A lysine on one of the target's helices is the landmark of this site, offering a binder both a charged tip and a greasy stem. The target is a helix-turn-helix transcriptional regulator from Bacillaceae, and the binder is a nanobody, numbered sequentially along its chain. All structures and binding effects here are predicted, not measured.

Target: MYILMQYRKNERLIKLRKEKGLTQKNLADALNMNQSMISCVETGKKEFGKENKVKVANYFGVTVEYLFYERYMNETA

Starting nanobody: QVQLVESGGGLVQPGGSLRLSCAASGSIFSINVMGWYRQAPGKQRELVAHITSDGNTVYADSVKGRFTISRDNAKNTVYLQMNSLKPEDTAVYYCNEWGPPLYYSGPGPYRGVDSWGQGTQVTVSS

A model of the two together, with the target as the first chain:
Amino acid sequence: MYILMQYRKNERLIKLRKEKGLTQKNLADALNMNQSMISCVETGKKEFGKENKVKVANYFGVTVEYLFYERYMNETA
Amino acid sequence: QVQLVESGGGLVQPGGSLRLSCAASGSIFSINVMGWYRQAPGKQRELVAHITSDGNTVYADSVKGRFTISRDNAKNTVYLQMNSLKPEDTAVYYCNEWGPPLYYSGPGPYRGVDSWGQGTQVTVSS
């Protein structure tokens, strides 16, 4: 049984998307991805695979580390 | 320095057409997303359209079917063809370019291109 991870939002992804004025559907279309996948990743219910992490990070002009990994490193303290 | 120069704005009657152009310099245009945003008086800037480096397009719902974005990588230029213009399309239209960094410059949230033009006025009124 899996625990819901909705409290582990990817707030960096959400912020970048909103700064560009994009809906989740807009972002999905830009990346040729499913809108429900964008929603699930933003809420923390799913993760992108490695190749898609690179694709999304490059689209926004940030590092994969910044968008998907550094947010966990800053959670302690 | 990245420079974006918009042109093609003006005054047009409802139902008319305009074509906006944005010429880019100082960046690797072909790997970047090119977009058009607009801002009407008293409103926040909103997305109009953008086109990715591999040609995927996104349109705001309010402009779908009326506006077409395209890019010419050989000329480092993005275009916005605006047809069936309405008074609510009146705004300053801004070109935006964003994309990955040219080289790694250390840890941090963003080190790529994210540049804006000066804007071009589009006015739709009778």
């Amino acid at each position: 049984m899996y625990i819901l991870m909705q409290y582990r939002k990817n707030e960096r992804l959400i912020k970048l998307r909103k700064e560009k004025g994009l809906t989740q559907k807009n972002l999905a279309d830009a990346l040729n991805m499913n809108q429900s996948m964008i929603s699930c990743v933003e809420t923390g219910k799913k993760e992108f695979g490695k190749e898609n992490k690179v694709k999304v990070a490059n689209y926004f002009g940030v590092t994969v580390e910044y968008l998907f990994y550094e947010r966990y490193m800053n959670e302690t303290a | 320095q990245v420079q974006l120069v918009e042109s093609g704005g003006g005054l047009v009657q409802p139902g008319g057409s305009l074509r906006l152009s944005c010429a880019a310099s100082g960046s690797i245009f072909s790997i970047n997303v090119m977009g058009w945003y607009r801002q009407a008086p008293g409103k926040q800037r909103e997305l109009v359209a953008h086109i990715t480096s591999d040609g995927n397009t996104v349109y705001a719902d309010s402009v779908k079917g009326r506006f077409t974005i395209s890019r010419d990588n050989a000329k480092n230029t993005v275009y916005l063809q605006m047809n069936s213009l309405k008074p609510e399309d009146t705004a300053v239209y801004y070109c935006n370019e964003w994309g990955p960094p040219l080289y790694y410059s250390g840890p941090g949230p963003y080190r790529g291109v994210d540049s804006w033009g000066q804007g071009t006025q589009v006015t739709v009124s009778s």

That lysine is Lys20. In the starting model it meets the binder's Tyr37, Trp98 and Asp114. CDR2 lies against target Ala30 and Tyr59, while CDR3 reaches target Gly61, Val62 and Tyr66.

## Trial 1: N56G/W98Q

Taken together, N56G/W98Q appear to disfavor binding strongly. Asn56 in CDR2 hydrogen-bonds to the backbone of target Ala30. Trp98 in CDR3 rests against target Lys20, Tyr59 and Phe60 and bonds to the Tyr59 backbone. The variant cannot be placed reliably, and losing either the amide or the broad ring could be responsible.

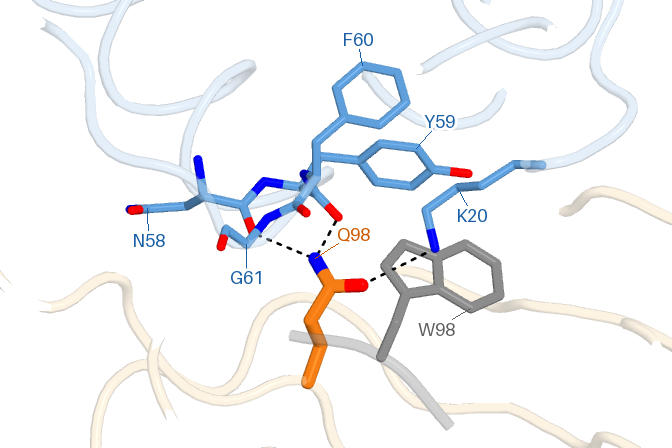
W98Q beside target Lys20, Tyr59 and Phe60, with the old side chain gray, the new one orange and target residues blue. Dashes in these pictures mark polar contacts in a single prediction; the text follows the consensus of the predictions, so the two can differ.

## Trial 2: V33T/Y110K

Modeling suggests that with V33T/Y110K the binder gains affinity. Thr33 in CDR1 only grazes target Tyr59, where valine sat against it. In CDR3, Lys110 trades tyrosine's contacts with target Gly61 and Val62 for Thr63, and binder Val58 picks up target Asp29. Neither replacement can be credited alone, and both carry forward.

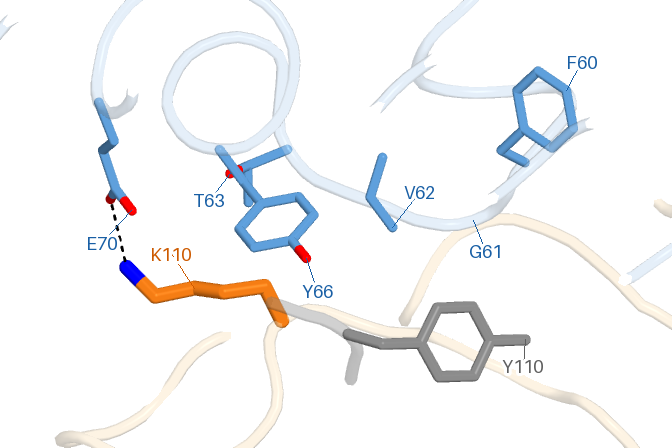
Y110K near target Gly61, Val62 and Thr63.

## Trial 3: G99A/G112T

In the G99A/G112T variant, predicted binding is far weaker than in the best design so far. Ala99 loses glycine's light touch on target Asn58 and Gly61, though Thr112 keeps the backbone hydrogen bond to Gly61. Binder Asn96 loses its bond to target Lys20, while the backbone of binder Tyr59 gains one to target Asn26. CDR3 may need glycine's compactness or flexibility at one or both positions.

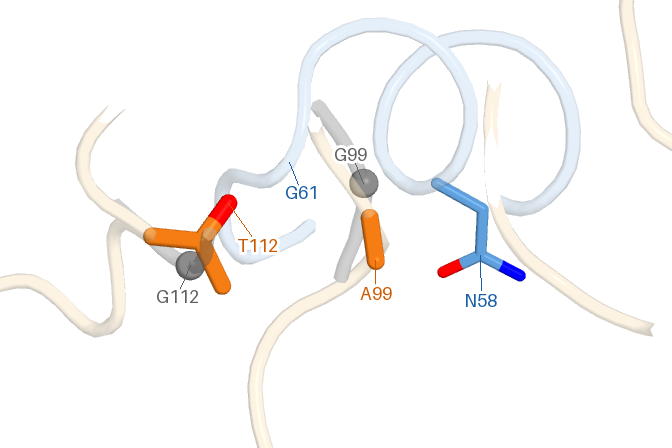
G99A/G112T near target Asn58 and Gly61.

## Trial 4: N96S/D114Q

N96S/D114Q likely disfavors complex formation heavily. Both CDR3 positions engage target Lys20, Asn96 by a hydrogen bond and Asp114 by a salt bridge. Serine is shorter and glutamine is uncharged, so the lysine plausibly loses its polar partners. No dependable pose emerges.

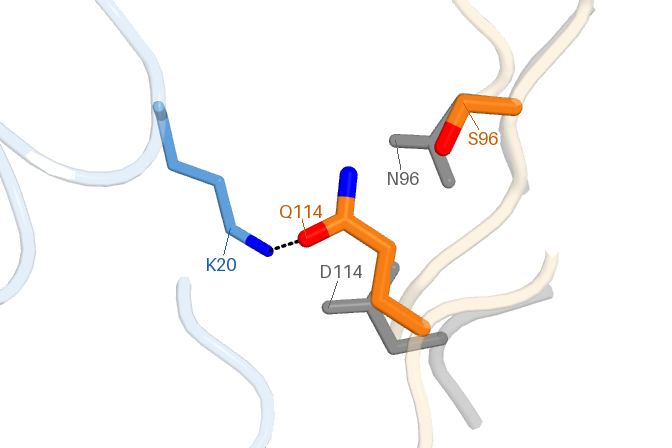
N96S/D114Q around target Lys20.

## Trial 5: T57K/P100S/D114N

Against the best design so far, T57K/P100S/D114N ranks far lower for predicted binding. Thr57 only brushes target Asp29, as Pro100 does target Asn58 and Gly61. The variant's placement is uncertain. Losing Asp114's charge opposite target Lys20 is again a suspect, though removing proline could also loosen CDR3.

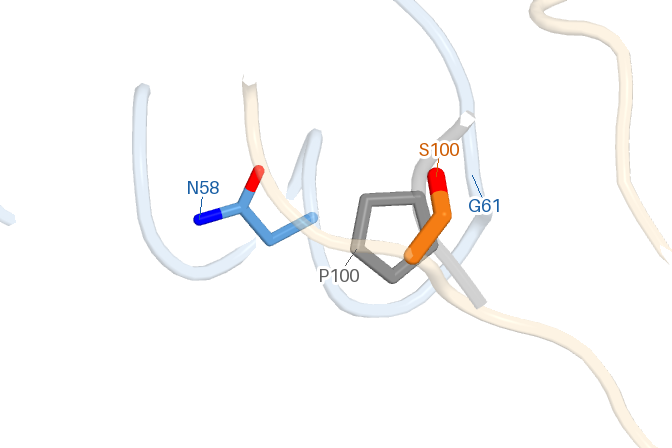
P100S near target Asn58 and Gly61.

## Trial 6: D54S

Taken on its own, D54S appears roughly binding-neutral in the model. Neither side chain at this CDR2 position makes lasting contact with the target, which fits the indifference. Asp54 stays.

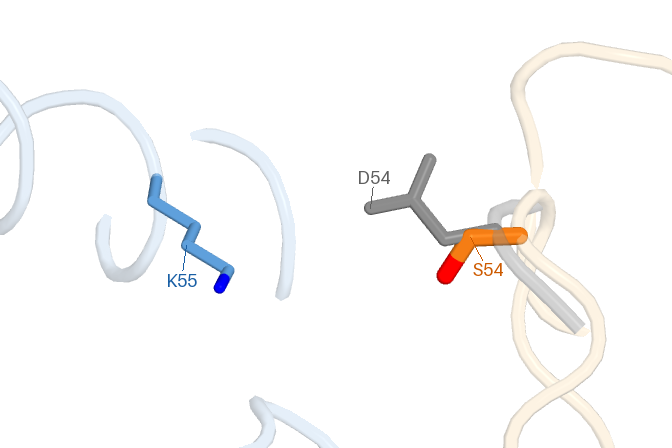
D54S with target Lys55.

## Trial 7: N56Y/G112S

Modeling suggests that with N56Y/G112S the binder loses much of its affinity. Tyrosine puts a bulky ring where Asn56 bonds to target Ala30, and serine adds a side chain where Gly112 pairs with the backbone of target Gly61. Either could be disruptive, but there is no trustworthy pose to inspect.

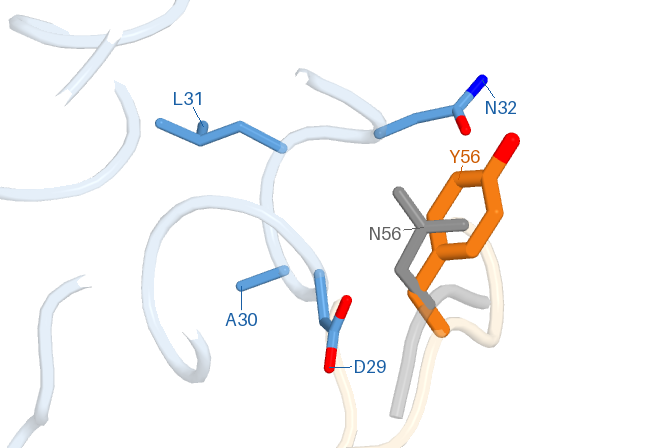
N56Y near target Asp29, Ala30, Leu31 and Asn32.

## Trial 8: T33Y/W98Y

In the T33Y/W98Y variant, predicted binding is weaker than in the best design so far. Tyr33 makes fuller contact with target Tyr59, but Tyr98 lets go of it, keeping target Lys20 and Phe60 and moving its hydrogen bond to the Phe60 backbone. Binder His50 stops nestling against target Tyr59, and the Asn96 bond to target Lys20 disappears. Arg111's new contacts with target Leu16 and Val62 apparently do not compensate.

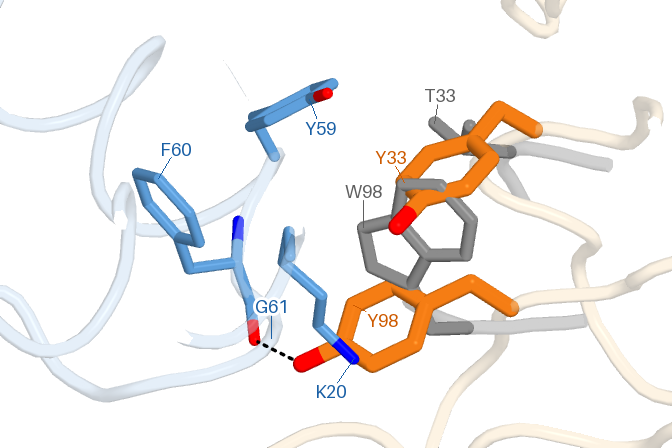
T33Y/W98Y around target Lys20, Tyr59 and Phe60.

## Trial 9: G99S/Y104P

G99S/Y104P likely disfavors complex formation severely. Gly99 lies near target Asn58 and Gly61, and Tyr104 leans on target Thr63. The model finds no convincing arrangement for the variant. Filling the glycine's space or constraining the backbone with proline could each reshape CDR3.

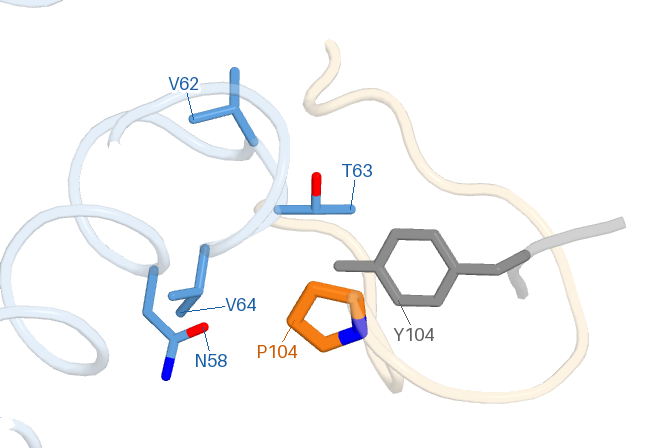
Y104P, overlaid on the earlier design's pose, near target Asn58, Val62 and Thr63.

## Trial 10: T33P

Benchmarked against the best design so far, T33P ranks higher for predicted binding. Proline's compact nonpolar ring sits against target Tyr59, which threonine hardly reached, and the pose shifts. Binder Leu47 gains target Asn26, and Trp98 gains target Leu22. The price includes Asn96's bond to target Lys20, Trp98's bond to target Tyr59 and His50's packing there. The new fit seems to outweigh these losses, and Pro33 carries forward.

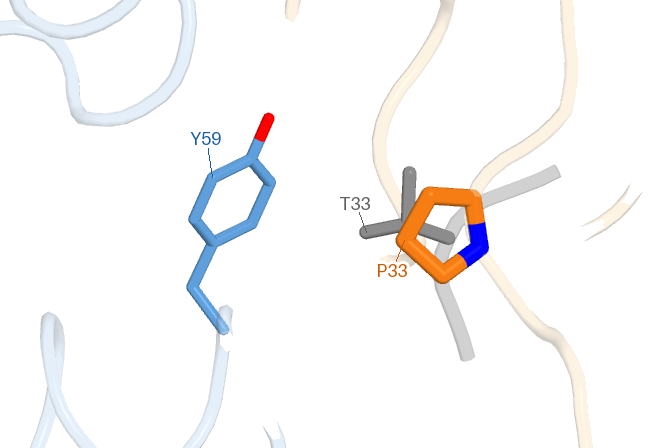
T33P beside target Tyr59.

## Trial 11: R111L

Taken on its own, R111L is predicted to disfavor binding strongly. In this pose, Arg111 in CDR3 hydrogen-bonds to the backbone of target Asn58, Tyr59 and Phe60 and lies along Phe60 and Gly61. Exposed carbonyls at a helix end suit arginine's positive, hydrogen-donating tip. Leucine has no such group and contacts target Leu16 instead, which probably explains the drop.

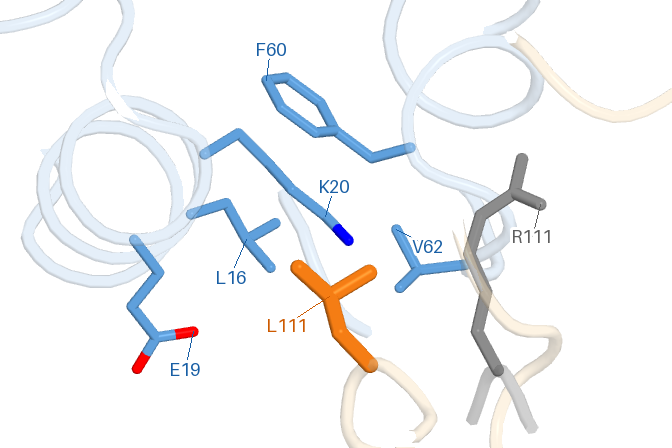
R111L, with the old binder overlaid on the new pose, near target Leu16, Phe60 and Val62.

## Trial 12: N56D

Modeling suggests that with N56D the binder loses a great deal of affinity, and no reliable pose remains. Aspartate matches asparagine's size but cannot donate a hydrogen bond to the carbonyl of target Ala30, and it brings negative charge near target Asp29. The glycine and tyrosine tried earlier also lack the amide, so that group looks like the common requirement.

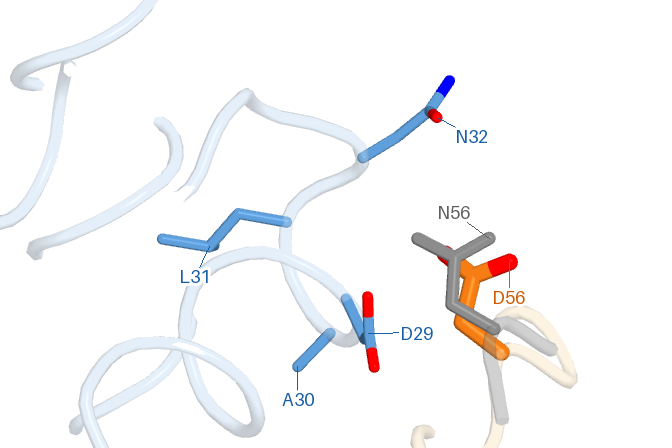
N56D near target Asp29, Ala30, Leu31 and Asn32.

## Trial 13: W98Q/K110P

In the W98Q/K110P variant, predicted binding is far weaker than in the best design so far. Trp98 here spans target Lys20, Leu22, Tyr59 and Phe60, a patch glutamine would cover poorly. Lys110 makes a backbone hydrogen bond with target Gly61, which proline could upset. With the pose unresolved, the two effects cannot be separated.

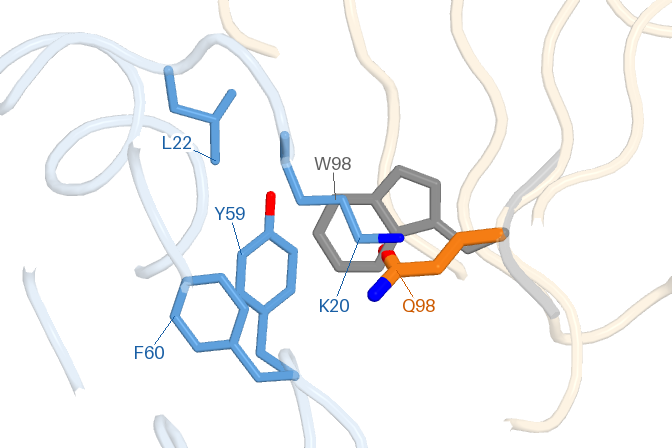
W98Q, overlaid on the earlier design's pose, among target Lys20, Leu22, Tyr59 and Phe60.

## Trial 14: I31L/P33T/V113I

I31L/P33T/V113I likely disfavors complex formation. Positions 31 and 113 stay clear of the target before and after. Thr33 loosens the contact with target Tyr59 and the pose shifts, restoring the Asn96 and Trp98 hydrogen bonds but dropping the contacts with target Leu22 from Trp98 and Asn26 from Leu47. This largely reverses trial 10, so losing proline is the likeliest cause.

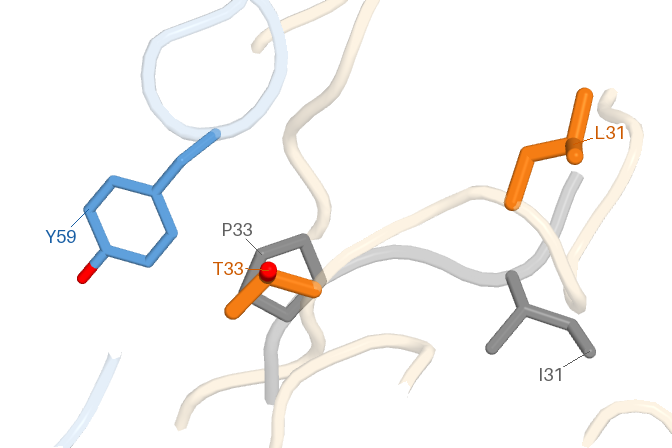
I31L/P33T with target Tyr59.

## Trial 15: T57F/R111M

Compared with the best design so far, T57F/R111M ranks lower for predicted binding. Phe57 skims target Asp29 just as threonine does. Met111 reaches target Val62 but, like leucine, cannot supply arginine's hydrogen bonds to the helix end. The contacts do not explain why this loss is milder than with R111L.

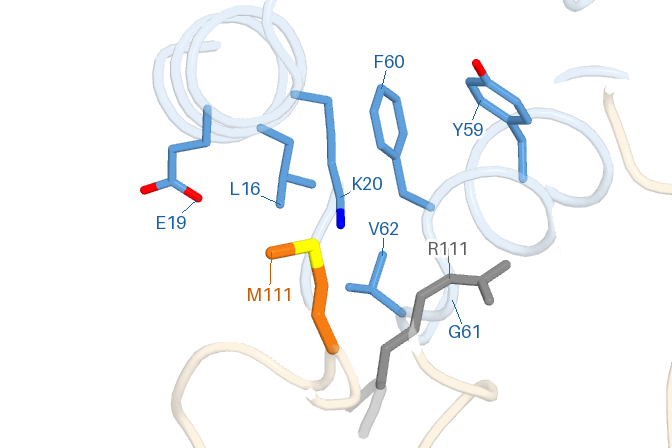
R111M near target Tyr59, Phe60, Gly61 and Val62.

## Trial 16: P33T/P101Y/Y103G

Taken together, P33T/P101Y/Y103G appear to favor binding. Tyr101 lays its ring against target Thr63, whereas proline had no lasting contact, and position 103 stays off the target. Thr33 again comes with a pose shift, recovering the Asn96 and Trp98 hydrogen bonds and His50's packing against target Tyr59. Since threonine alone did worse than proline, the gain probably involves the CDR3 replacements, though neither is isolated. All three are kept.

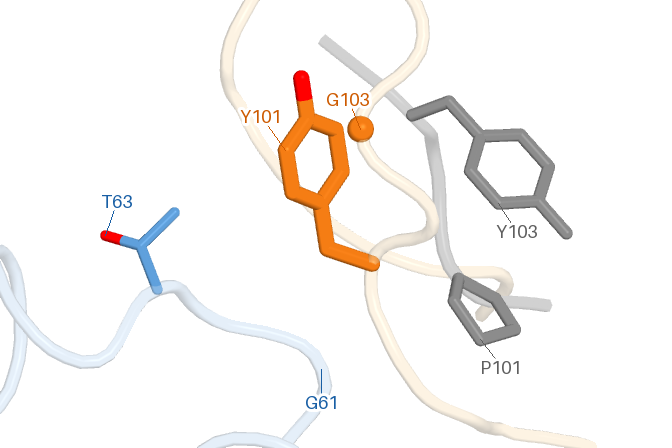
P101Y/Y103G near target Gly61 and Thr63.

## What the target wants

The best design overall comes from trial 16. It carries V33T/P101Y/Y103G/Y110K and is predicted to bind far better than the start, with a confidently modeled interface.

Final nanobody: QVQLVESGGGLVQPGGSLRLSCAASGSIFSINTMGWYRQAPGKQRELVAHITSDGNTVYADSVKGRFTISRDNAKNTVYLQMNSLKPEDTAVYYCNEWGPYLGYSGPGPKRGVDSWGQGTQVTVSS

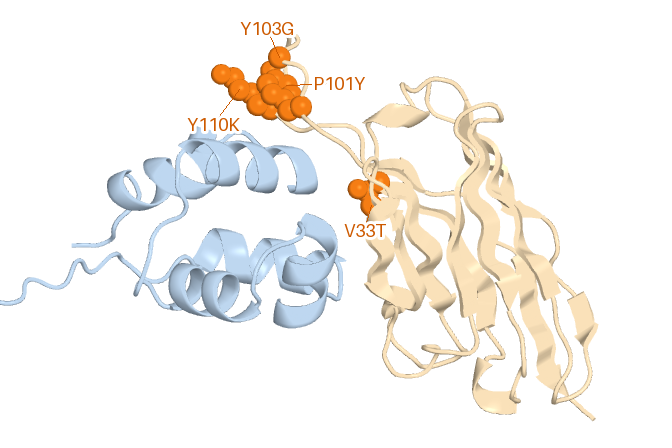
The final complex, with the target pale blue, the binder pale orange and side chains that differ from the start as orange spheres.

The predictions favor surrounding target Lys20 with an acid at binder position 114, a hydrogen-bonding amide at 96, and Tyr37 and Trp98 along its stem. Trp98 and His50 also hold target Tyr59. Target Ala30 calls for Asn56 as a hydrogen donor, flanked by Thr52 and Val58.

Around target Gly61 to Thr63, the favored CDR3 has glycines at 99 and 112, with Tyr101 and Lys110 against Thr63. Arg111 is preferred over hydrophobic substitutes in the Pro33 pose, although in the final model it simply rests against target Val62. Position 33 suits proline or threonine depending on context, and position 54 tolerates serine.

The clearest replacements to avoid are aspartate at 56 and leucine at 111. Neutralizing Asp114, shrinking Trp98 and enlarging either glycine also fare poorly in the predictions, though each is tested only alongside other replacements.